# Editing a minibinder against CpmK

The target is the CpmK protein from Enterobacterales.

Target sequence: MKAIIMLAAALFTVSCHAGSDGVNDKNYKAAIQQALDLQPPLCLGEKTWPAVTNTQGYSWINAKMEALKEAGLITKKSAGGKIDWRLTTYGQKAFNQSGDFCYGNFKVSKITDLNHHDDGTVAVDFTYKITALPAWAKNKAVRVAYTDLDNDLMGIGHARYEIIFRKERSGKLVVLSPPSQLDLLY

Starting minibinder: DKEIKRELKEIYKEFNQPFVVAMYILRQAKGGSKNSLDKLEKAHKEFKKDFKEFRKEYIKEKRRERQ

Co-folded model of the target and the binder:
């Protein structure tokens, strides 16, 4: 009994509007994508290599480094109470593109809501996907250690962002508020 | 609204960090206690569930304070 009710609610949610998008405007998707492309790529924020830590007093940093090591991005060398973390060949390739471990860019997927307001602004809600997502970003230990990454991946296809435009008489869309997250996933 | 969401993300990060550190410490132990790691992973999943309930109450309380 409980499972049937839960499945019915989930099916309505999943089947709703997945295939048809007759209300989406190519101009809105293009404007959203232009705004997203002005944002920096999605990155872990690990810019300095080699990194040197201590075996003691560095538990949080070492925990993150071990996650990156488990994903094959870095290796460690321990001597005299110090740990030297260095890029592997694979990690160097991932790092060299941007000087960071970057895991992609947002790409607009579906417009889920489009609200015209009396003051001439338009609030547009949309879902996203992530382009160029590397295999290391899917590593379980990395996702546990880097919660922004985990949130970004968990939200693919259903977490919503909102952008606010002013619509000019020419039809041009001017960004008033950059894309911002609407849905919290945890 | 944006402030509340930002605050919740920071609160989550702060409470998540001890789990990451604890998992690291357990993995460094020789012989690795598989039972202890499994228990910690289960506790981490329960923390995520509990955080969703906390989030609901936090949002209700912040909206009440605005009134």
């Amino acid at each position: 009994m409980k499972a049937i009710i839960m499945l019915a609610a989930a099916l309505f949610t999943v089947s709703c509007h997945a295939g048809s998008d007759g209300v989406n405007d190519k101009n809105y998707k293009a404007a959203i994508q232009q705004a997203l492309d002005l944002q920096p790529p999605l990155c872990l924020g690990e810019k300095t290599w080699p990194a040197v830590t201590n075996t003691q007093g560095y538990s949080w940093i070492n925990a993150k480094m071990e996650a990156l090591k488990e994903a094959g991005l870095i290796t460690k060398k321990s001597a005299g109470g110090k740990i030297d973390w260095r890029l592997t060949t694979y990690g160097q390739k991932a790092f060299n593109q941007s000087g960071d471990f970057c895991y992609g860019n947002f790409k607009v997927s579906k417009i889920t809501d489009l609200n015209h307001h009396d003051d001439g602004t338009v609030a547009v809600d949309f879902t996203y996907k992530i382009t160029a997502l590397p295999a290391w970003a899917k590593n379980k230990a990395v996702r546990v250690a880097y919660t922004d990454l985990d949130n970004d991946l968990m939200g693919i296809g259903h977490a919503r962002y909102e952008i606010i435009f002013r619509k000019e008489r020419s039809g041009k869309l001017v960004v008033l508020s950059p894309p911002s997250q609407l849905d919290l996933l945890y | 609204d944006k402030e509340i969401k930002r605050e919740l993300k920071e609160i989550y990060k702060e409470f998540n960090q001890p789990f990451v550190v604890a998992m690291y410490i357990l993995r460094q132990a020789k012989g690795g206690s598989k039972n202890s790691l499994d228990k910690l992973e289960k506790a981490h999943k329960e923390f995520k569930k509990d955080f969703k309930e906390f989030r609901k109450e936090y949002i209700k309380e912040k909206r009440r304070e605005r009134q």

Every structure and every effect on binding described here is a computational prediction, not a measurement.

## K13→P

The binder's K13, in helix 1, forms a salt bridge with the target's D148. Following K13→P, the binder is predicted to bind far more weakly, and the starting design remains the running best.

The mutant has no reliable placement on the target. Proline cannot donate a backbone hydrogen bond, so it probably distorts the helix.

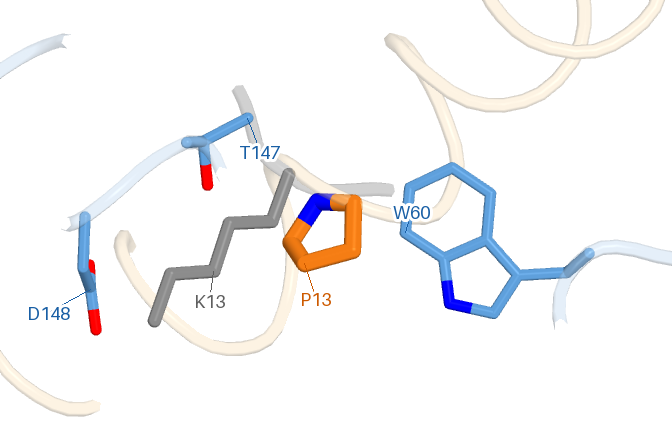
K13→P near the target's W60, T147 and D148, with the old side chain gray, the new one orange and target residues blue. Here and below, any dashes link polar atoms that lie close in one sampled model; the text goes by what most predictions agree on, which may be fewer bonds.

## K5→I and M23→F

In helix 1, K5 hydrogen-bonds to the backbone of the target's L182 and rests against L182 and L184, while M23 grazes the target's V144. For this binder, the pair is predicted to help binding, and it becomes the running best.

I5 keeps only the L184 contact, F23 settles against V144, and the binder's R27 gains a salt bridge with the target's E70. Better hydrophobic packing may contribute, but neither edit can be credited alone.

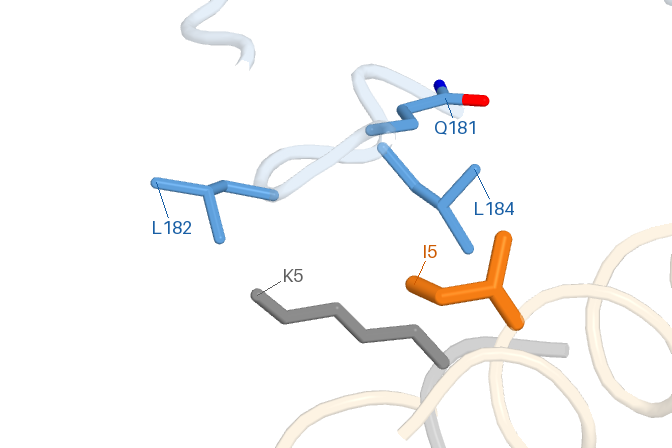
K5→I beside the target's Q181, L182 and L184.

## V20→S and Q28→E

Further along helix 1, V20 lies against the target's A63, V144 and A145, and Q28 hydrogen-bonds to its E66. Should both edits be adopted, the target is expected to be held about equally tightly. Neither is kept.

S20 only brushes valine's partners, E28 puts a negative charge against E66, and R27 loses its salt bridge. These changes look unfavorable, so the contacts don't explain the even result.

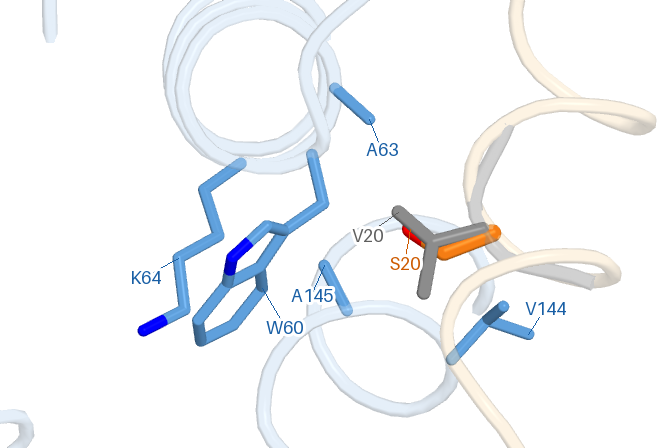
V20→S among the target's W60, A63, K64, V144 and A145.

## Q17→Y

Q17, in helix 1, leans on the target's W60. With Q17→Y, the modelled complex seems far more loosely bound, and the edit is dropped.

No trustworthy binding arrangement emerges. Aromatic rings often pair well, but a bulky, rigid tyrosine may not fit where flexible glutamine does.

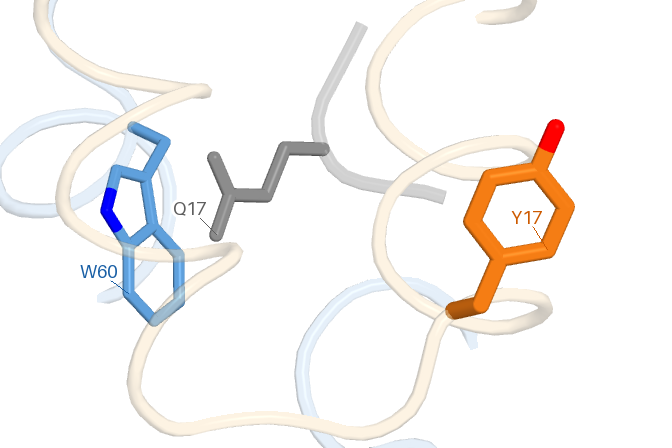
Q17→Y beside the target's W60, with the mutant laid onto the earlier design's pose.

## K13→D

This edit reverses the charge of the binder's K13, which still pairs with the target's D148. The K13→D mutant probably binds more strongly, according to the prediction, and becomes the running best.

D13 gives up the salt bridge and hydrogen-bonds to the target's T147. Its short side chain may suit that hydroxyl better than lysine suits D148. This also suggests that proline's trouble lay in the backbone, since the salt bridge is dispensable.

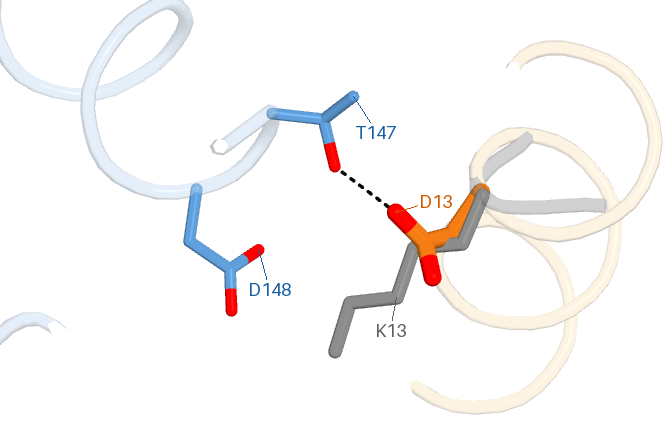
K13→D beside the target's T147 and D148.

## Y12→R

The neighboring binder residue, Y12, sits against the target's T147 and Y186. Following Y12→R, the binder is predicted to bind more strongly, and the edit is carried forward.

R12 keeps that packing, hydrogen-bonds to T147 and the backbone of Y186, and forms a salt bridge with D148. Arginine probably fits because its long stem packs while its charged tip reaches polar partners. Elsewhere in the binder, F47 meets Y186 and I5 slips off the target's L184.

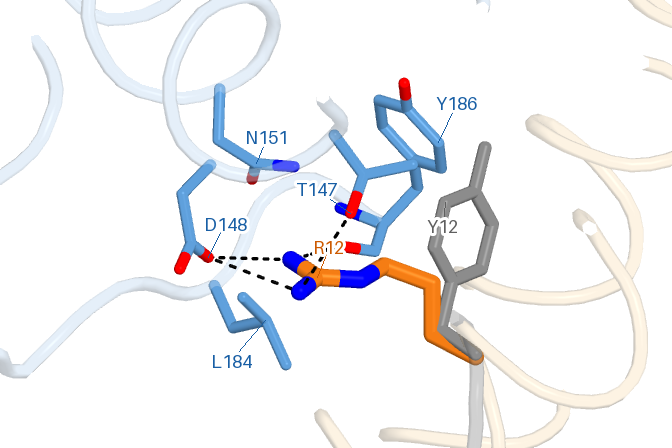
Y12→R among the target's T147, D148, N151, L184 and Y186.

## V21→G and F47→L

V21, in helix 1, touches the target's S59 and W60, and F47, in helix 2, touches its Y186. For this binder, the pair is predicted to hinder binding severely, so the running best stands.

G21 hardly reaches its partners, and L47 has no lasting contact. The binder's R12 and D13 lose their hydrogen bonds to the target's T147, while its N16 switches from the V144 backbone to T147. Lost packing and glycine's flexibility may unsettle the interface, though the blame cannot be divided.

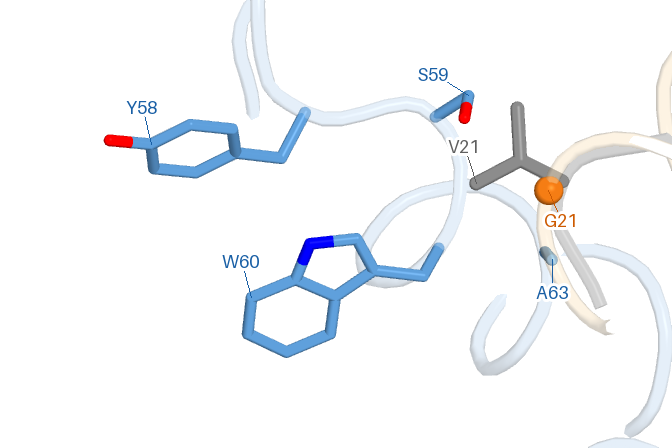
V21→G near the target's Y58, S59, W60 and A63.

## V20→A

The binder's V20 now nestles among the target's W60, A63, V144 and A145. Should V20→A be adopted, the target is expected to be held about as tightly. Valine stays.

A20 only skims this patch, while the binder's K9 gains a salt bridge with the target's D148 and its D13 reaches W60. As with serine, a smaller side chain seems tolerated.

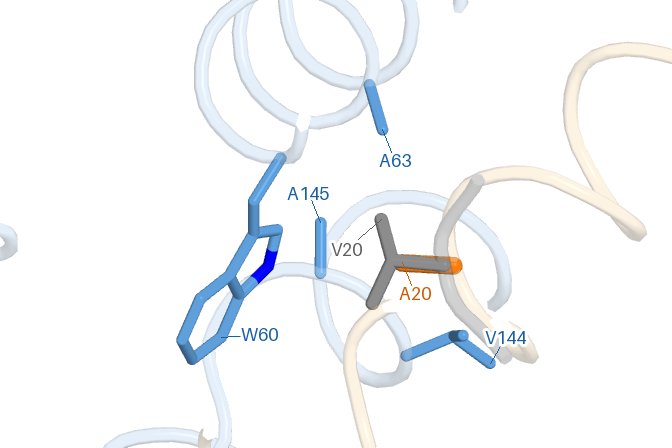
V20→A among the target's W60, A63, V144 and A145.

## N16→G and Y24→M

In helix 1, N16 hydrogen-bonds to the backbone of the target's V144 and touches T147, while Y24 lies on its A63 and E66. With both edits, the modelled complex seems about as tightly bound, and neither is kept.

G16 makes no consistent contact, but M24 spreads across the target's Y58, N62, A63 and E66. The binder's Q28 hydrogen-bonds to E66, while its V20 and H44 lose packing. Gains and losses may cancel.

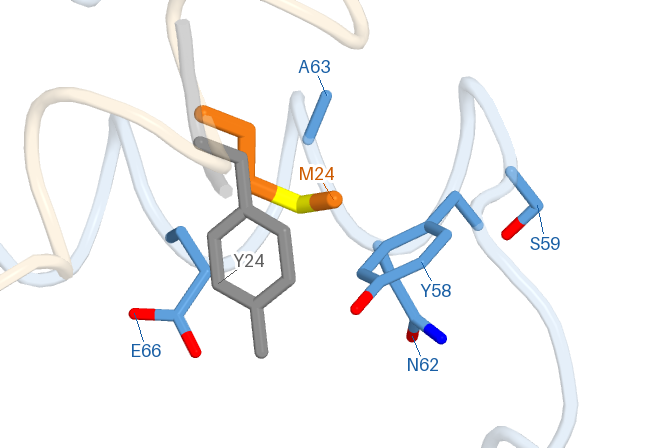
Y24→M near the target's Y58, S59, N62, A63 and E66.

## F15→L and N35→K

Neither F15 in helix 1 nor N35 in helix 2 stays in touch with the target. The double mutant probably binds more strongly, by the computed estimate, and becomes the running best.

The new side chains also stay clear, though the binder's K9 gains a salt bridge with the target's D148. The effect may be indirect, through the way the binder's helices sit, and cannot be assigned to either edit.

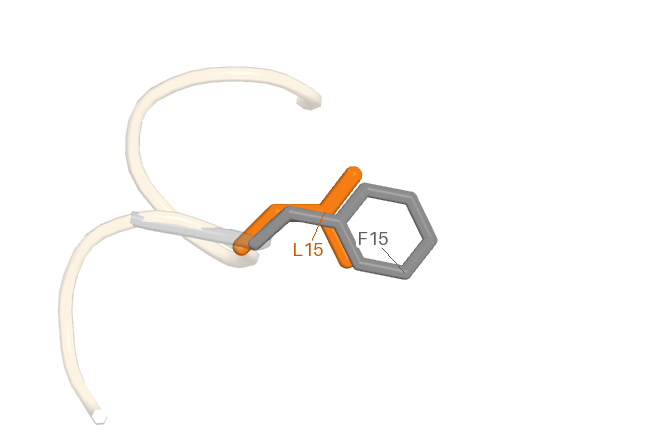
F15→L, with no target residue close enough to be drawn.

## I25→L and R55→A

I25, in helix 1, contacts the target's Y58. R55, in helix 2, rests on the target's L184 and hydrogen-bonds to its backbone. Following both edits, the binder is predicted to bind about as strongly as before, so the running best is unchanged.

L25 and the binder's V21 come away from Y58, and A55 just grazes L184. The binder's K52 picks up the target's L185, perhaps compensating.

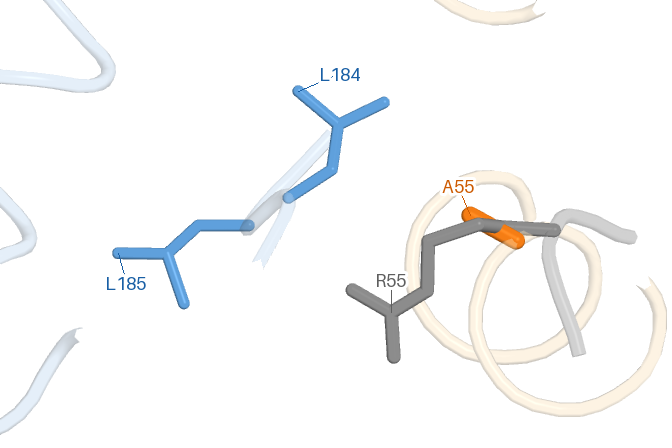
R55→A beside the target's L184 and L185.

## F51→W

F51, in helix 2, presses against the target's Y186. For this binder, F51→W is predicted to hinder binding, and it is set aside.

W51 keeps the contact and adds a hydrogen bond to the Y186 backbone. However, the binder's F47 loses Y186 and its L8 loses the target's L184. The larger ring probably displaces its neighbors, costing more than the new bond returns.

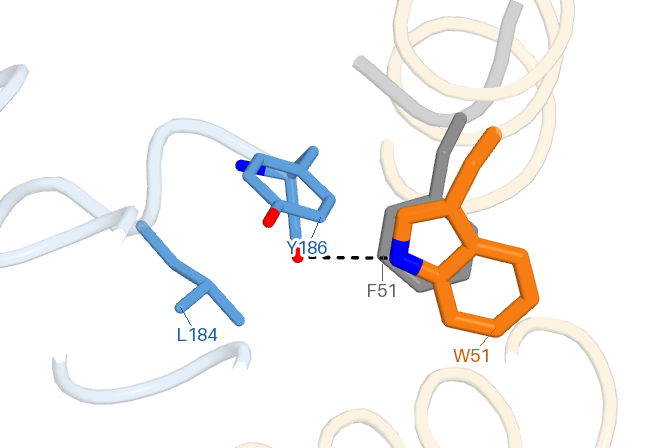
F51→W beside the target's L184 and Y186.

## N16→V

The binder's N16 still touches the target's T147 and hydrogen-bonds to the V144 backbone. Should N16→V be adopted, the target is expected to be held about equally tightly. Asparagine stays.

V16 trades that bond for packing against the target's W60, T147 and Y186. The binder's K9 loses its salt bridge and its R12 loses the hydrogen bond to T147, while new packing appears elsewhere. The exchange seems roughly even.

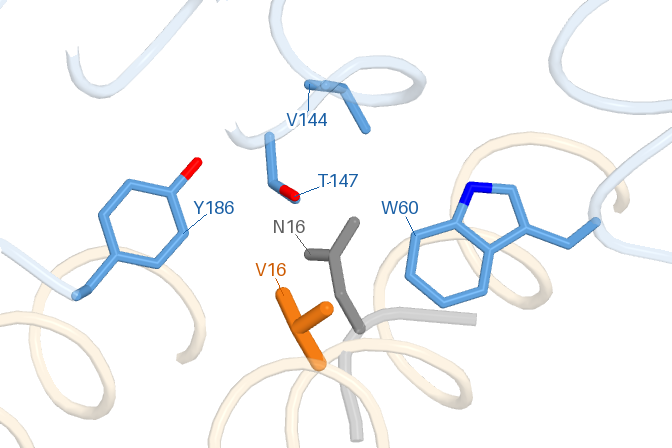
N16→V among the target's W60, V144, T147 and Y186.

## I5→V and N16→V

The binder's I5 only brushes the target's Q181, L182 and L184, while its N16 meets V144 and T147 as before. With both edits, the modelled complex seems about as tightly bound, and neither is carried forward.

V5 is just as distant, and V16 rests on the target's W60 and T147. The result resembles N16→V alone, suggesting that the exact side chain at position 5 matters little here.

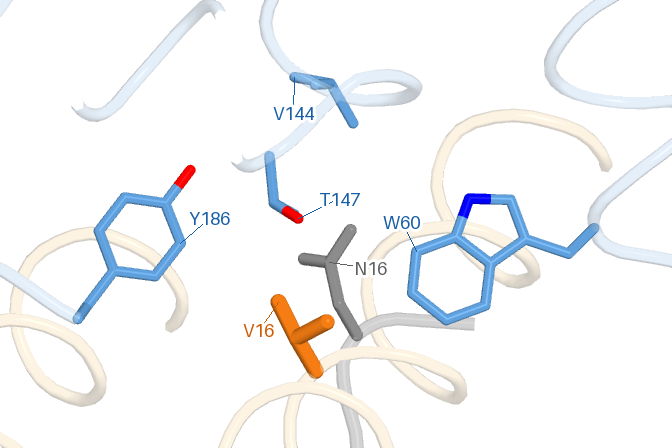
N16→V, paired with I5→V, near the target's W60, V144, T147 and Y186.

## K48→A

K48, in helix 2, forms a salt bridge with the target's D150 and lies against its Y186. The K48→A mutant probably binds less strongly, according to the prediction, so lysine stays.

A48 still touches Y186 but cannot pair with D150, making the lost salt bridge the likely cause.

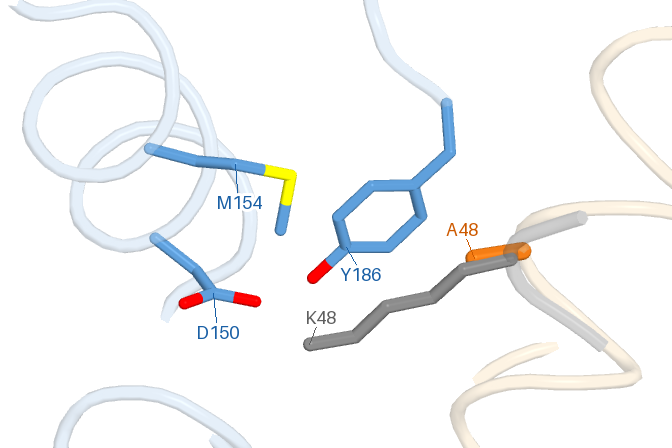
K48→A near the target's D150, M154 and Y186.

## What CpmK wants from a binder

The best design carries K5→I, Y12→R, K13→D, F15→L, M23→F and N35→K. It is predicted to bind far better than the starting design, with a confidently modelled interface.

Final sequence: DKEIIRELKEIRDELNQPFVVAFYILRQAKGGSKKSLDKLEKAHKEFKKDFKEFRKEYIKEKRRERQ

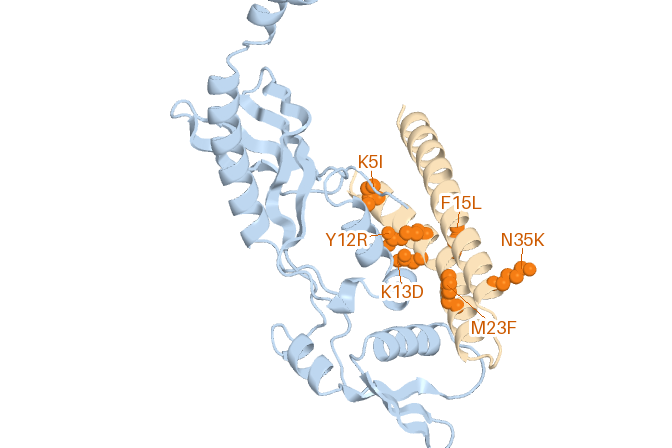
The final complex, with the target pale blue, the binder pale orange and side chains that differ from the start as orange spheres.

The predictions favor polar partners for the target's T147, D148 and D150: arginine at binder position 12, aspartate at 13 and lysine at 48. They also favor close packing without crowding. The binder's F47 and F51 sit against the target's Y186, its Q17 and V21 against W60, and its F23 against V144, although F23, V21 and F47 were only tested in paired edits.

Binder positions 16 and 20 appear forgiving despite their contacts. The predictions argue against proline at 13, larger rings at 17 or 51, alanine at 48, and glycine at 21 combined with leucine at 47.